The site on this target, an ABM domain-containing protein, posed a mixed chemical problem. Its strands exposed greasy methionine, valine, isoleucine, leucine and phenylalanine side chains, while glutamates, a lysine and an arginine lay close by. A binder had to cover the nonpolar surface without stranding those charges away from water or a partner.

Target sequence: MFVKMYIYHVNLTRIAEYEKIMERADKLYKRYVNYELFYMESEEDPGKFIEVQTYASEELYEIGHKLINKDPEFMDLYQSFEAVLAPHNKEIHEETLRDH

Starting nanobody sequence: QVQLVESGGGLVQAGGSLRLSCAASGRTDGLKILGWFRQAPGKEREIVGAIEWDDGITYYADSVRGRVTISRDYAQNTVYLQMNSLKPEDTAVYYCAAIVTERDDDGGDPERVLYWGQGTQVTVSS

All structures and binding outcomes here were computed, and none was measured. Residues are numbered sequentially along each chain, not by an antibody scheme. Each variant was made from the best design so far, called the template, and every swap was in the binder.

## Variant 1: position 56

Binding with glutamine in place of Gly56 was predicted to improve. This CDR2 residue only grazed target Glu44, before and after, while binder Leu114 lost a backbone hydrogen bond to target Arg98. The contacts did not explain the gain. Gln56 entered the template.

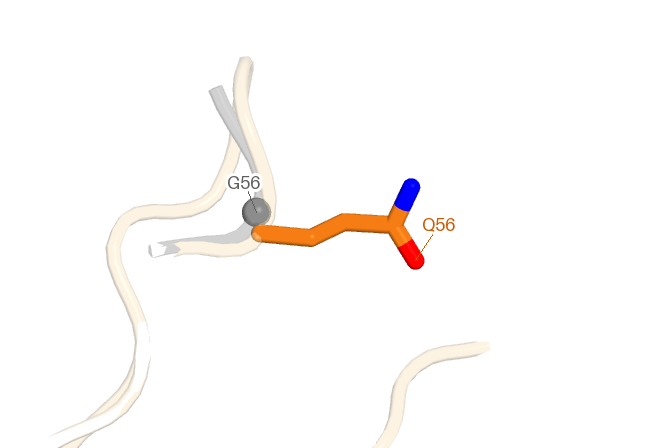
Glutamine (orange) in place of Gly56 (gray), with no target residue (blue in other close-ups) near enough to be drawn. Throughout, dashed lines are the polar contacts of just the one model drawn; a bond that most other predictions lack is treated as absent in the text.

## Variant 2: positions 33, 58 and 115

With tyrosine in place of Ile33, lysine in place of Thr58 and serine in place of Tyr115, the modelled association was far weaker than the template's. Tyr33 in CDR1 reached target Ile7 as well as Met5, and Lys58 in CDR2 added a salt bridge to target Glu44. However, Ser115 in CDR3 gave up the packing against target His100, and binder Leu114 lost its backbone hydrogen bond there. Framework contacts around target Glu36 and Phe38 also shifted. Loosening at His100 may have outweighed the gains, though no swap was isolated. The template stayed.

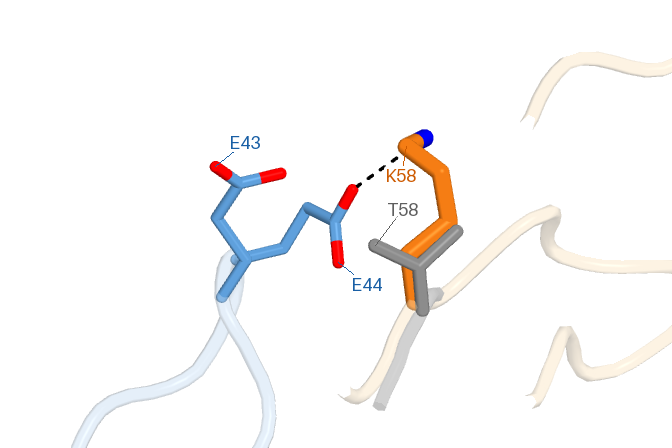
Lysine in place of Thr58, with target Glu43 and Glu44.

## Variant 3: positions 33, 59 and 114

Next came serine in place of Ile33, arginine in place of Tyr59 and serine in place of Leu114, which badly hurt predicted binding. No reliable complex emerged. In the template, Ile33 had rested on target Met5, Tyr59 on target Met40, Ser42, Phe49 and Ile50, and Leu114 on target Val3 and Leu97. Polar replacements plausibly suited these largely greasy patches poorly, and none was kept.

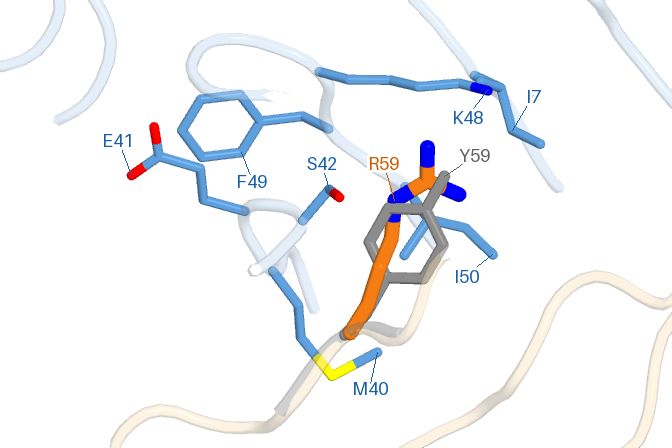
Arginine in place of Tyr59, overlaid on the template's pose near target Met40, Ser42, Phe49 and Ile50.

## Variant 4: positions 59, 113 and 115

The computed outcome of leucine in place of Tyr59, isoleucine in place of Val113 and arginine in place of Tyr115 was a large loss of engagement. The binder could not be placed with confidence. Val113 and Tyr115 had both leaned on target His100, so this discarded variant altered CDR2 and CDR3 contacts at once.

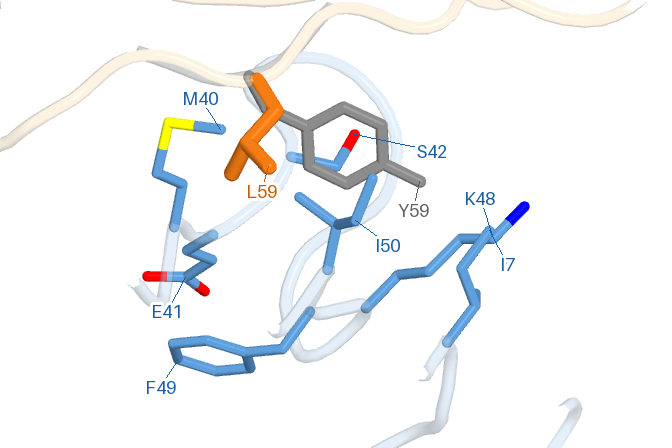
Leucine in place of Tyr59, laid onto the template's pose beside target Met40, Ser42, Phe49 and Ile50.

## Variant 5: position 59

On its own, leucine in place of Tyr59 was predicted to strongly disfavor complex formation. This swap sufficed to leave the binding geometry uncertain. Leucine is hydrophobic but shorter than tyrosine and lacks its flat ring and hydroxyl, suggesting that the surface around target Met40 and Ile50 needed more than greasiness. Tyr59 stayed.

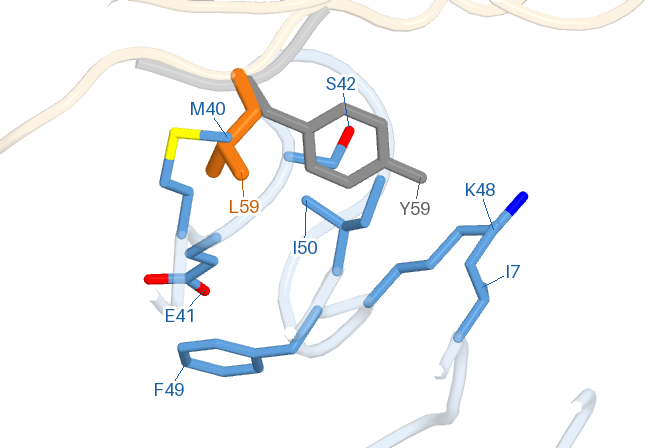
The lone swap of leucine in place of Tyr59, superposed on the template's pose with target Ile7, Met40 and Ile50.

## Variant 6: position 57

For phenylalanine in place of Ile57, expected binding was far weaker than the template's. Isoleucine in CDR2 had only brushed target Ser42, Glu44 and Lys48. The ring pressed against target Glu44, Asp45 and Lys48, while binder Leu114 lost contact with target Val3. A bulky nonpolar group may have shielded those charges from water without pairing them. The swap was dropped.

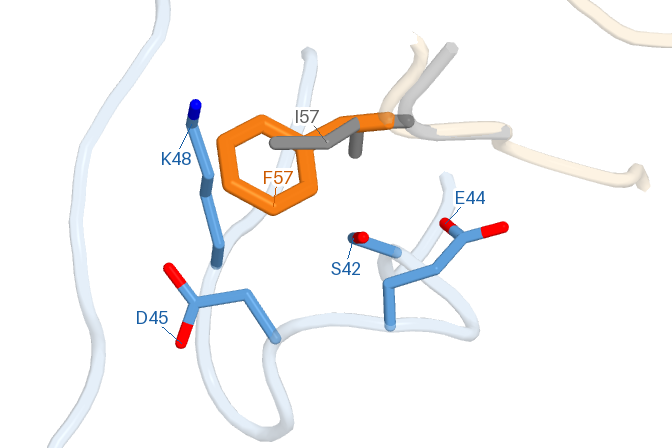
Phenylalanine in place of Ile57, with target Ser42, Glu44, Asp45 and Lys48.

## Variant 7: positions 50, 57 and 114

Predicted binding with serine in place of Ala50, arginine in place of Ile57 and methionine in place of Leu114 worsened. Ser50 settled against target Met40 and Arg57 against target Glu44. Met114 made backbone hydrogen bonds to target Arg98 and His100 but lacked leucine's packing on target Val3 and Leu97. Framework contacts were both gained and lost. The missing leucine contacts offered one possible cause, and the template was unchanged.

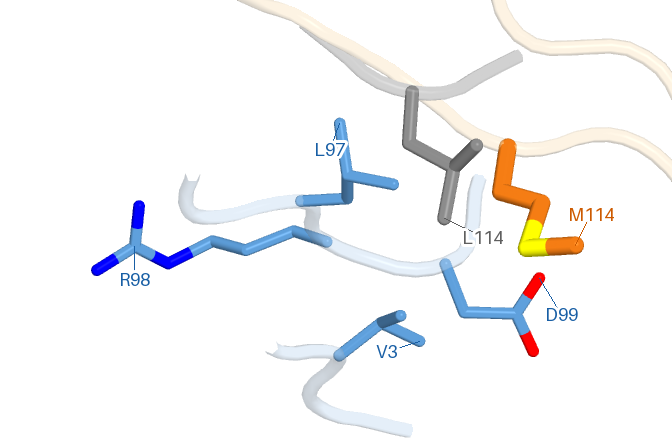
Methionine in place of Leu114, with target Val3, Leu97, Arg98 and Asp99.

## Variant 8: position 59

In the variant with glutamate in place of Tyr59, the computed hold on the target was far weaker than in the template. No dependable arrangement was found. A carboxylate would cover target Met40 and Ile50 poorly and might be repelled by target Glu41 and Glu43. Tyrosine was retained.

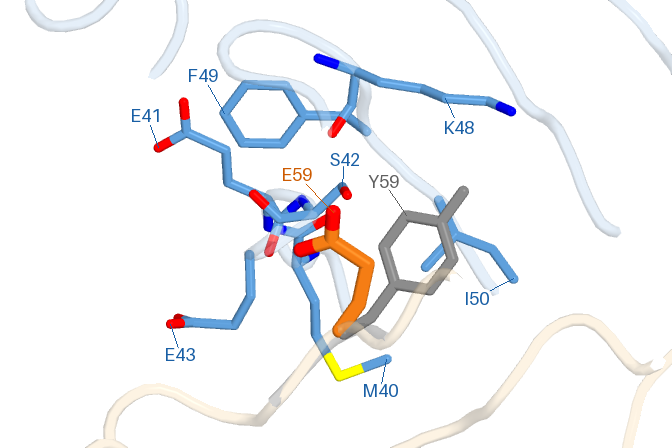
Glutamate in place of Tyr59, overlaid on the template's pose with target Met40, Glu41, Glu43 and Ile50.

## Variant 9: positions 59, 112 and 115

This variant brought methionine in place of Tyr59, tyrosine in place of Arg112 and leucine in place of Tyr115. It severely hurt modelled binding and gave no trustworthy complex. The swaps removed the rings that had met target Met40 and His100, along with the charge that had paired with target Glu95. Their effects could not be separated, and none was carried forward.

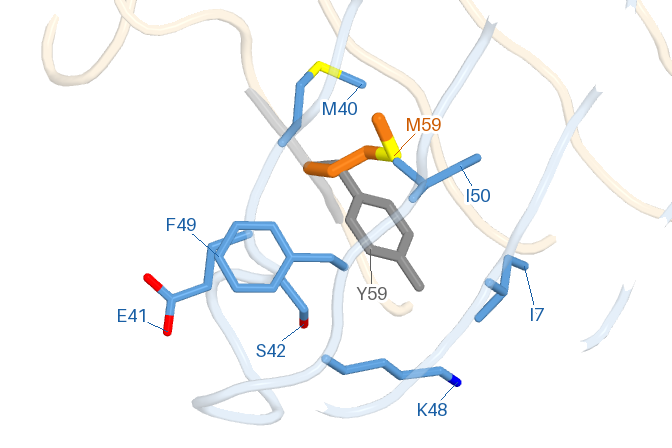
Methionine in place of Tyr59, laid onto the template's pose near target Met40, Ser42, Phe49 and Ile50.

## Variant 10: positions 52, 113 and 115

The predicted outcome of tryptophan in place of Glu52, isoleucine in place of Val113 and phenylalanine in place of Tyr115 was a large loss of engagement. The binder's placement became uncertain. Tryptophan could not reproduce the salt bridge from CDR2 to target Lys48, making it a reasonable suspect, although the milder swaps beside target His100 were not cleared. The template stood.

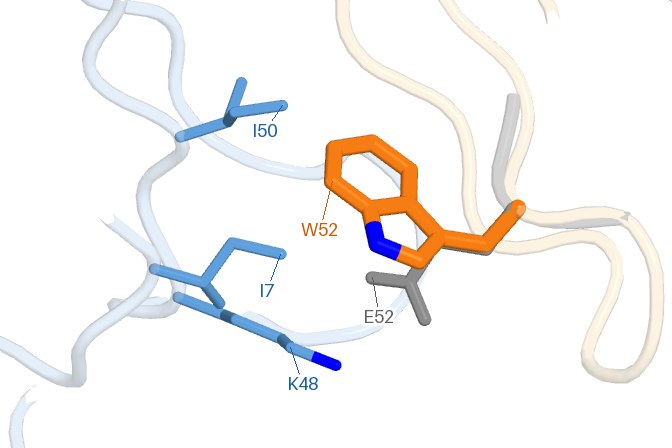
Tryptophan in place of Glu52, superposed on the template's pose with target Ile7, Lys48 and Ile50.

## Variant 11: positions 33, 34 and 112

Lysine in place of Ile33, methionine in place of Leu34 and proline in place of Arg112 were together predicted to favor complex formation. Lys33 still lay against target Met5, presumably through its hydrocarbon stem, and position 34 made no lasting target contact either way. Pro112 traded arginine's packing and salt bridge at target Glu95 for contact with target Leu97, and binder Leu114 regained its backbone hydrogen bond to target Arg98. Proline may have steadied CDR3, but the gain belonged to the set. All three joined the template.

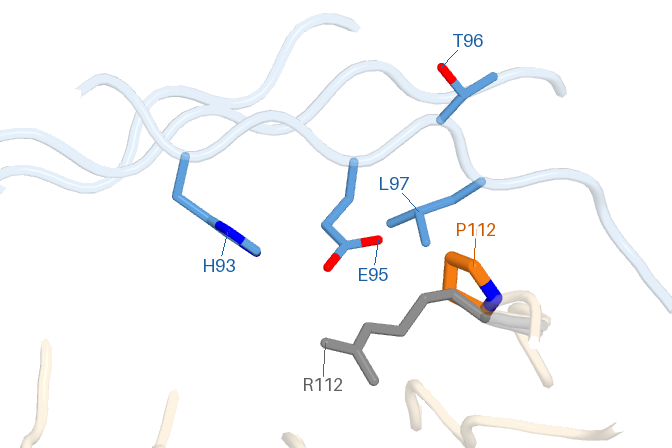
Proline in place of Arg112, with target His93, Glu95, Thr96 and Leu97.

## Variant 12: positions 33, 57 and 58

For valine in place of Lys33, tyrosine in place of Ile57 and glutamine in place of Thr58, expected binding was far weaker than the new template's. No convincing complex formed. Lys33 had touched target Met5, and Thr58 had hydrogen-bonded to target Glu43 and Glu44. The ring at 57 recalled variant 6, though any of the swaps could have contributed. All were dropped.

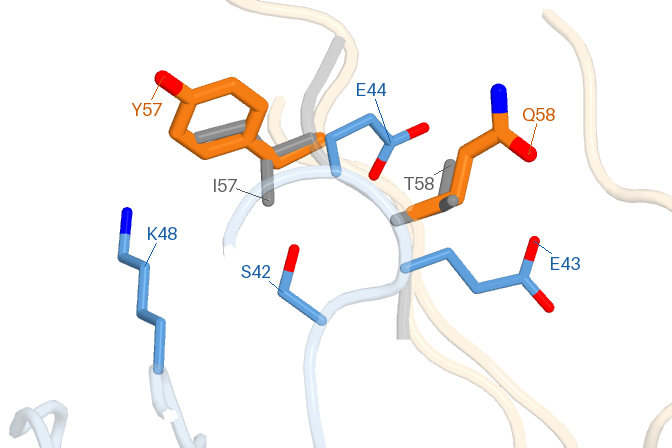
Glutamine in place of Thr58 and tyrosine in place of Ile57, with target Ser42, Glu43, Glu44 and Lys48.

## Variant 13: positions 33, 59 and 115

Computed binding with alanine in place of Lys33, histidine in place of Tyr59 and arginine in place of Tyr115 worsened sharply. The geometry was unresolved. Tyr59 had covered target Met40, Glu41, Ser42 and Ile50 in this template, and a smaller, more polar ring may have been inadequate. Changes opposite target Met5 and His100 confounded that reading. The template was kept.

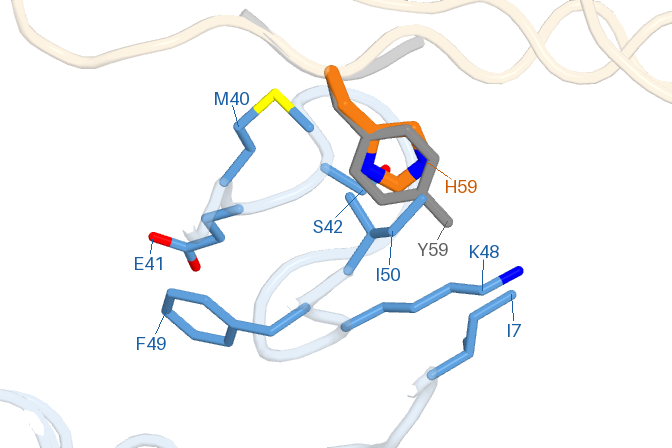
Histidine in place of Tyr59, with target Met40, Glu41, Ser42 and Ile50.

## Variant 14: positions 58, 59 and 114

With isoleucine in place of Thr58, asparagine in place of Tyr59 and arginine in place of Leu114, the predicted association was far weaker than the template's. The binder had no well-supported position. This rejected set removed a hydroxyl near target Glu44 and the ring over target Met40, and introduced charge where leucine had met target Val3 and Leu97. Each could have been costly.

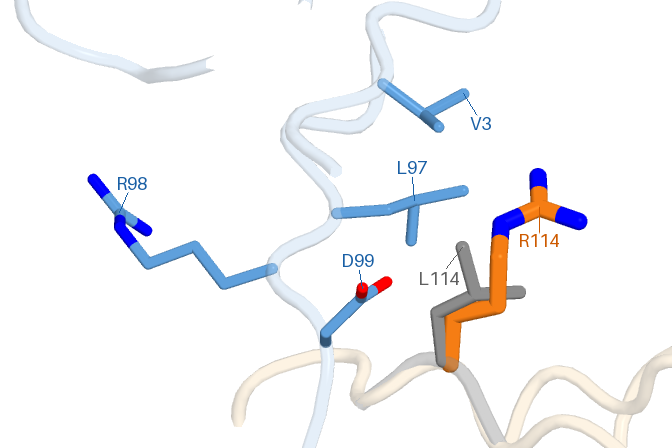
Arginine in place of Leu114, overlaid on the template's pose with target Val3, Leu97, Arg98 and Asp99.

## Variant 15: position 114

Then came aspartate in place of Leu114 alone, which greatly hurt predicted binding. No reliable complex remained. Leucine had combined packing on target Val3 and Leu97 with backbone hydrogen bonds to target Arg98 and His100. Aspartate has the same backbone, so the likely trouble was a short, charged side chain on a nonpolar patch near target Asp99. Leu114 stayed.

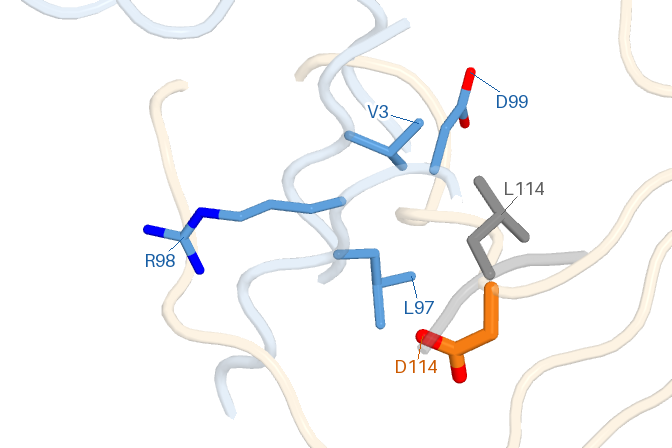
Aspartate in place of Leu114, laid onto the template's pose with target Val3, Leu97, Arg98 and Asp99.

## Variant 16: positions 32, 55 and 58

The modelled outcome of aspartate in place of Lys32, serine in place of Asp55 and arginine in place of Thr58 was improved engagement. Positions 32 and 55 had no persistent target contact before or after. Arg58 preserved the backbone hydrogen bonds to target Glu43 and Glu44 and replaced threonine's side-chain hydrogen bond to the latter with a salt bridge. Binder Arg45 gained contact with target Met1, while binder Arg65 lost a hydrogen bond to the backbone of target Glu41. Charge pairing may have helped, though a similar bridge had not rescued variant 2. All three swaps were kept.

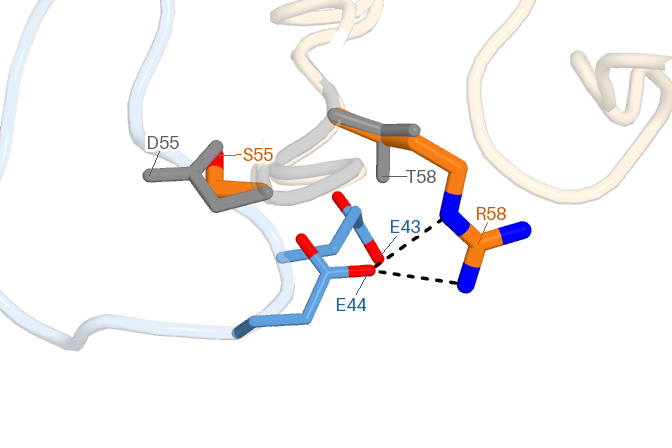
Arginine in place of Thr58 and serine in place of Asp55, with target Glu43 and Glu44.

## What the predictions favored

Variant 16 was the overall best, predicted to bind far better than the starting nanobody. It carried Asp32, Lys33, Met34, Ser55, Gln56, Arg58 and Pro112, and its interface was modelled with confidence.

Final sequence: QVQLVESGGGLVQAGGSLRLSCAASGRTDGLDKMGWFRQAPGKEREIVGAIEWDSQIRYYADSVRGRVTISRDYAQNTVYLQMNSLKPEDTAVYYCAAIVTERDDDGGDPEPVLYWGQGTQVTVSS

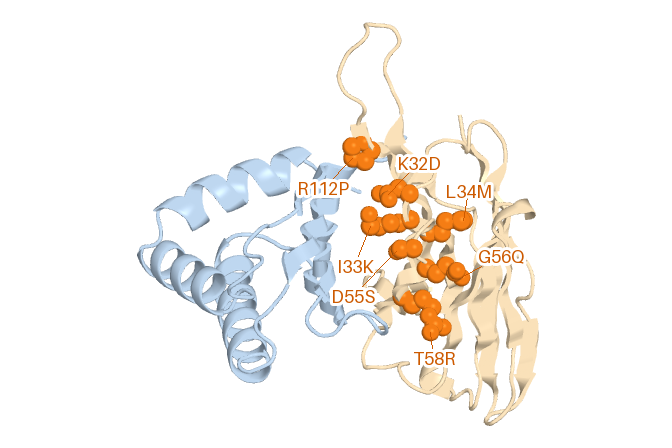
The whole final complex, with the target pale blue, the binder pale orange and side chains that differ from the start as orange spheres.

The predictions favored two binder anchors: tyrosine at 59 over target Met40 and Ile50, and leucine at 114 on target Val3 and Leu97, with its backbone bonded to target Arg98 and His100. Every variant that replaced either fared worse, including single swaps. Binder Ile47 and Ile99, never varied, covered further nonpolar surface.

Around these anchors, the favored design paired binder Glu52 with target Lys48 and binder Arg58 with target Glu44. It also set Lys33 against target Met5, Pro112 against target Leu97 and Tyr115 against target His100. These preferences were less certain, since each position changed only alongside others.

The predictions argued against smaller or charged side chains at 59, charge at 114 and an aromatic ring at 57. They favored closely fitted side chains on the greasy strands, intact backbone hydrogen bonds and complementary charge beside the acidic loop.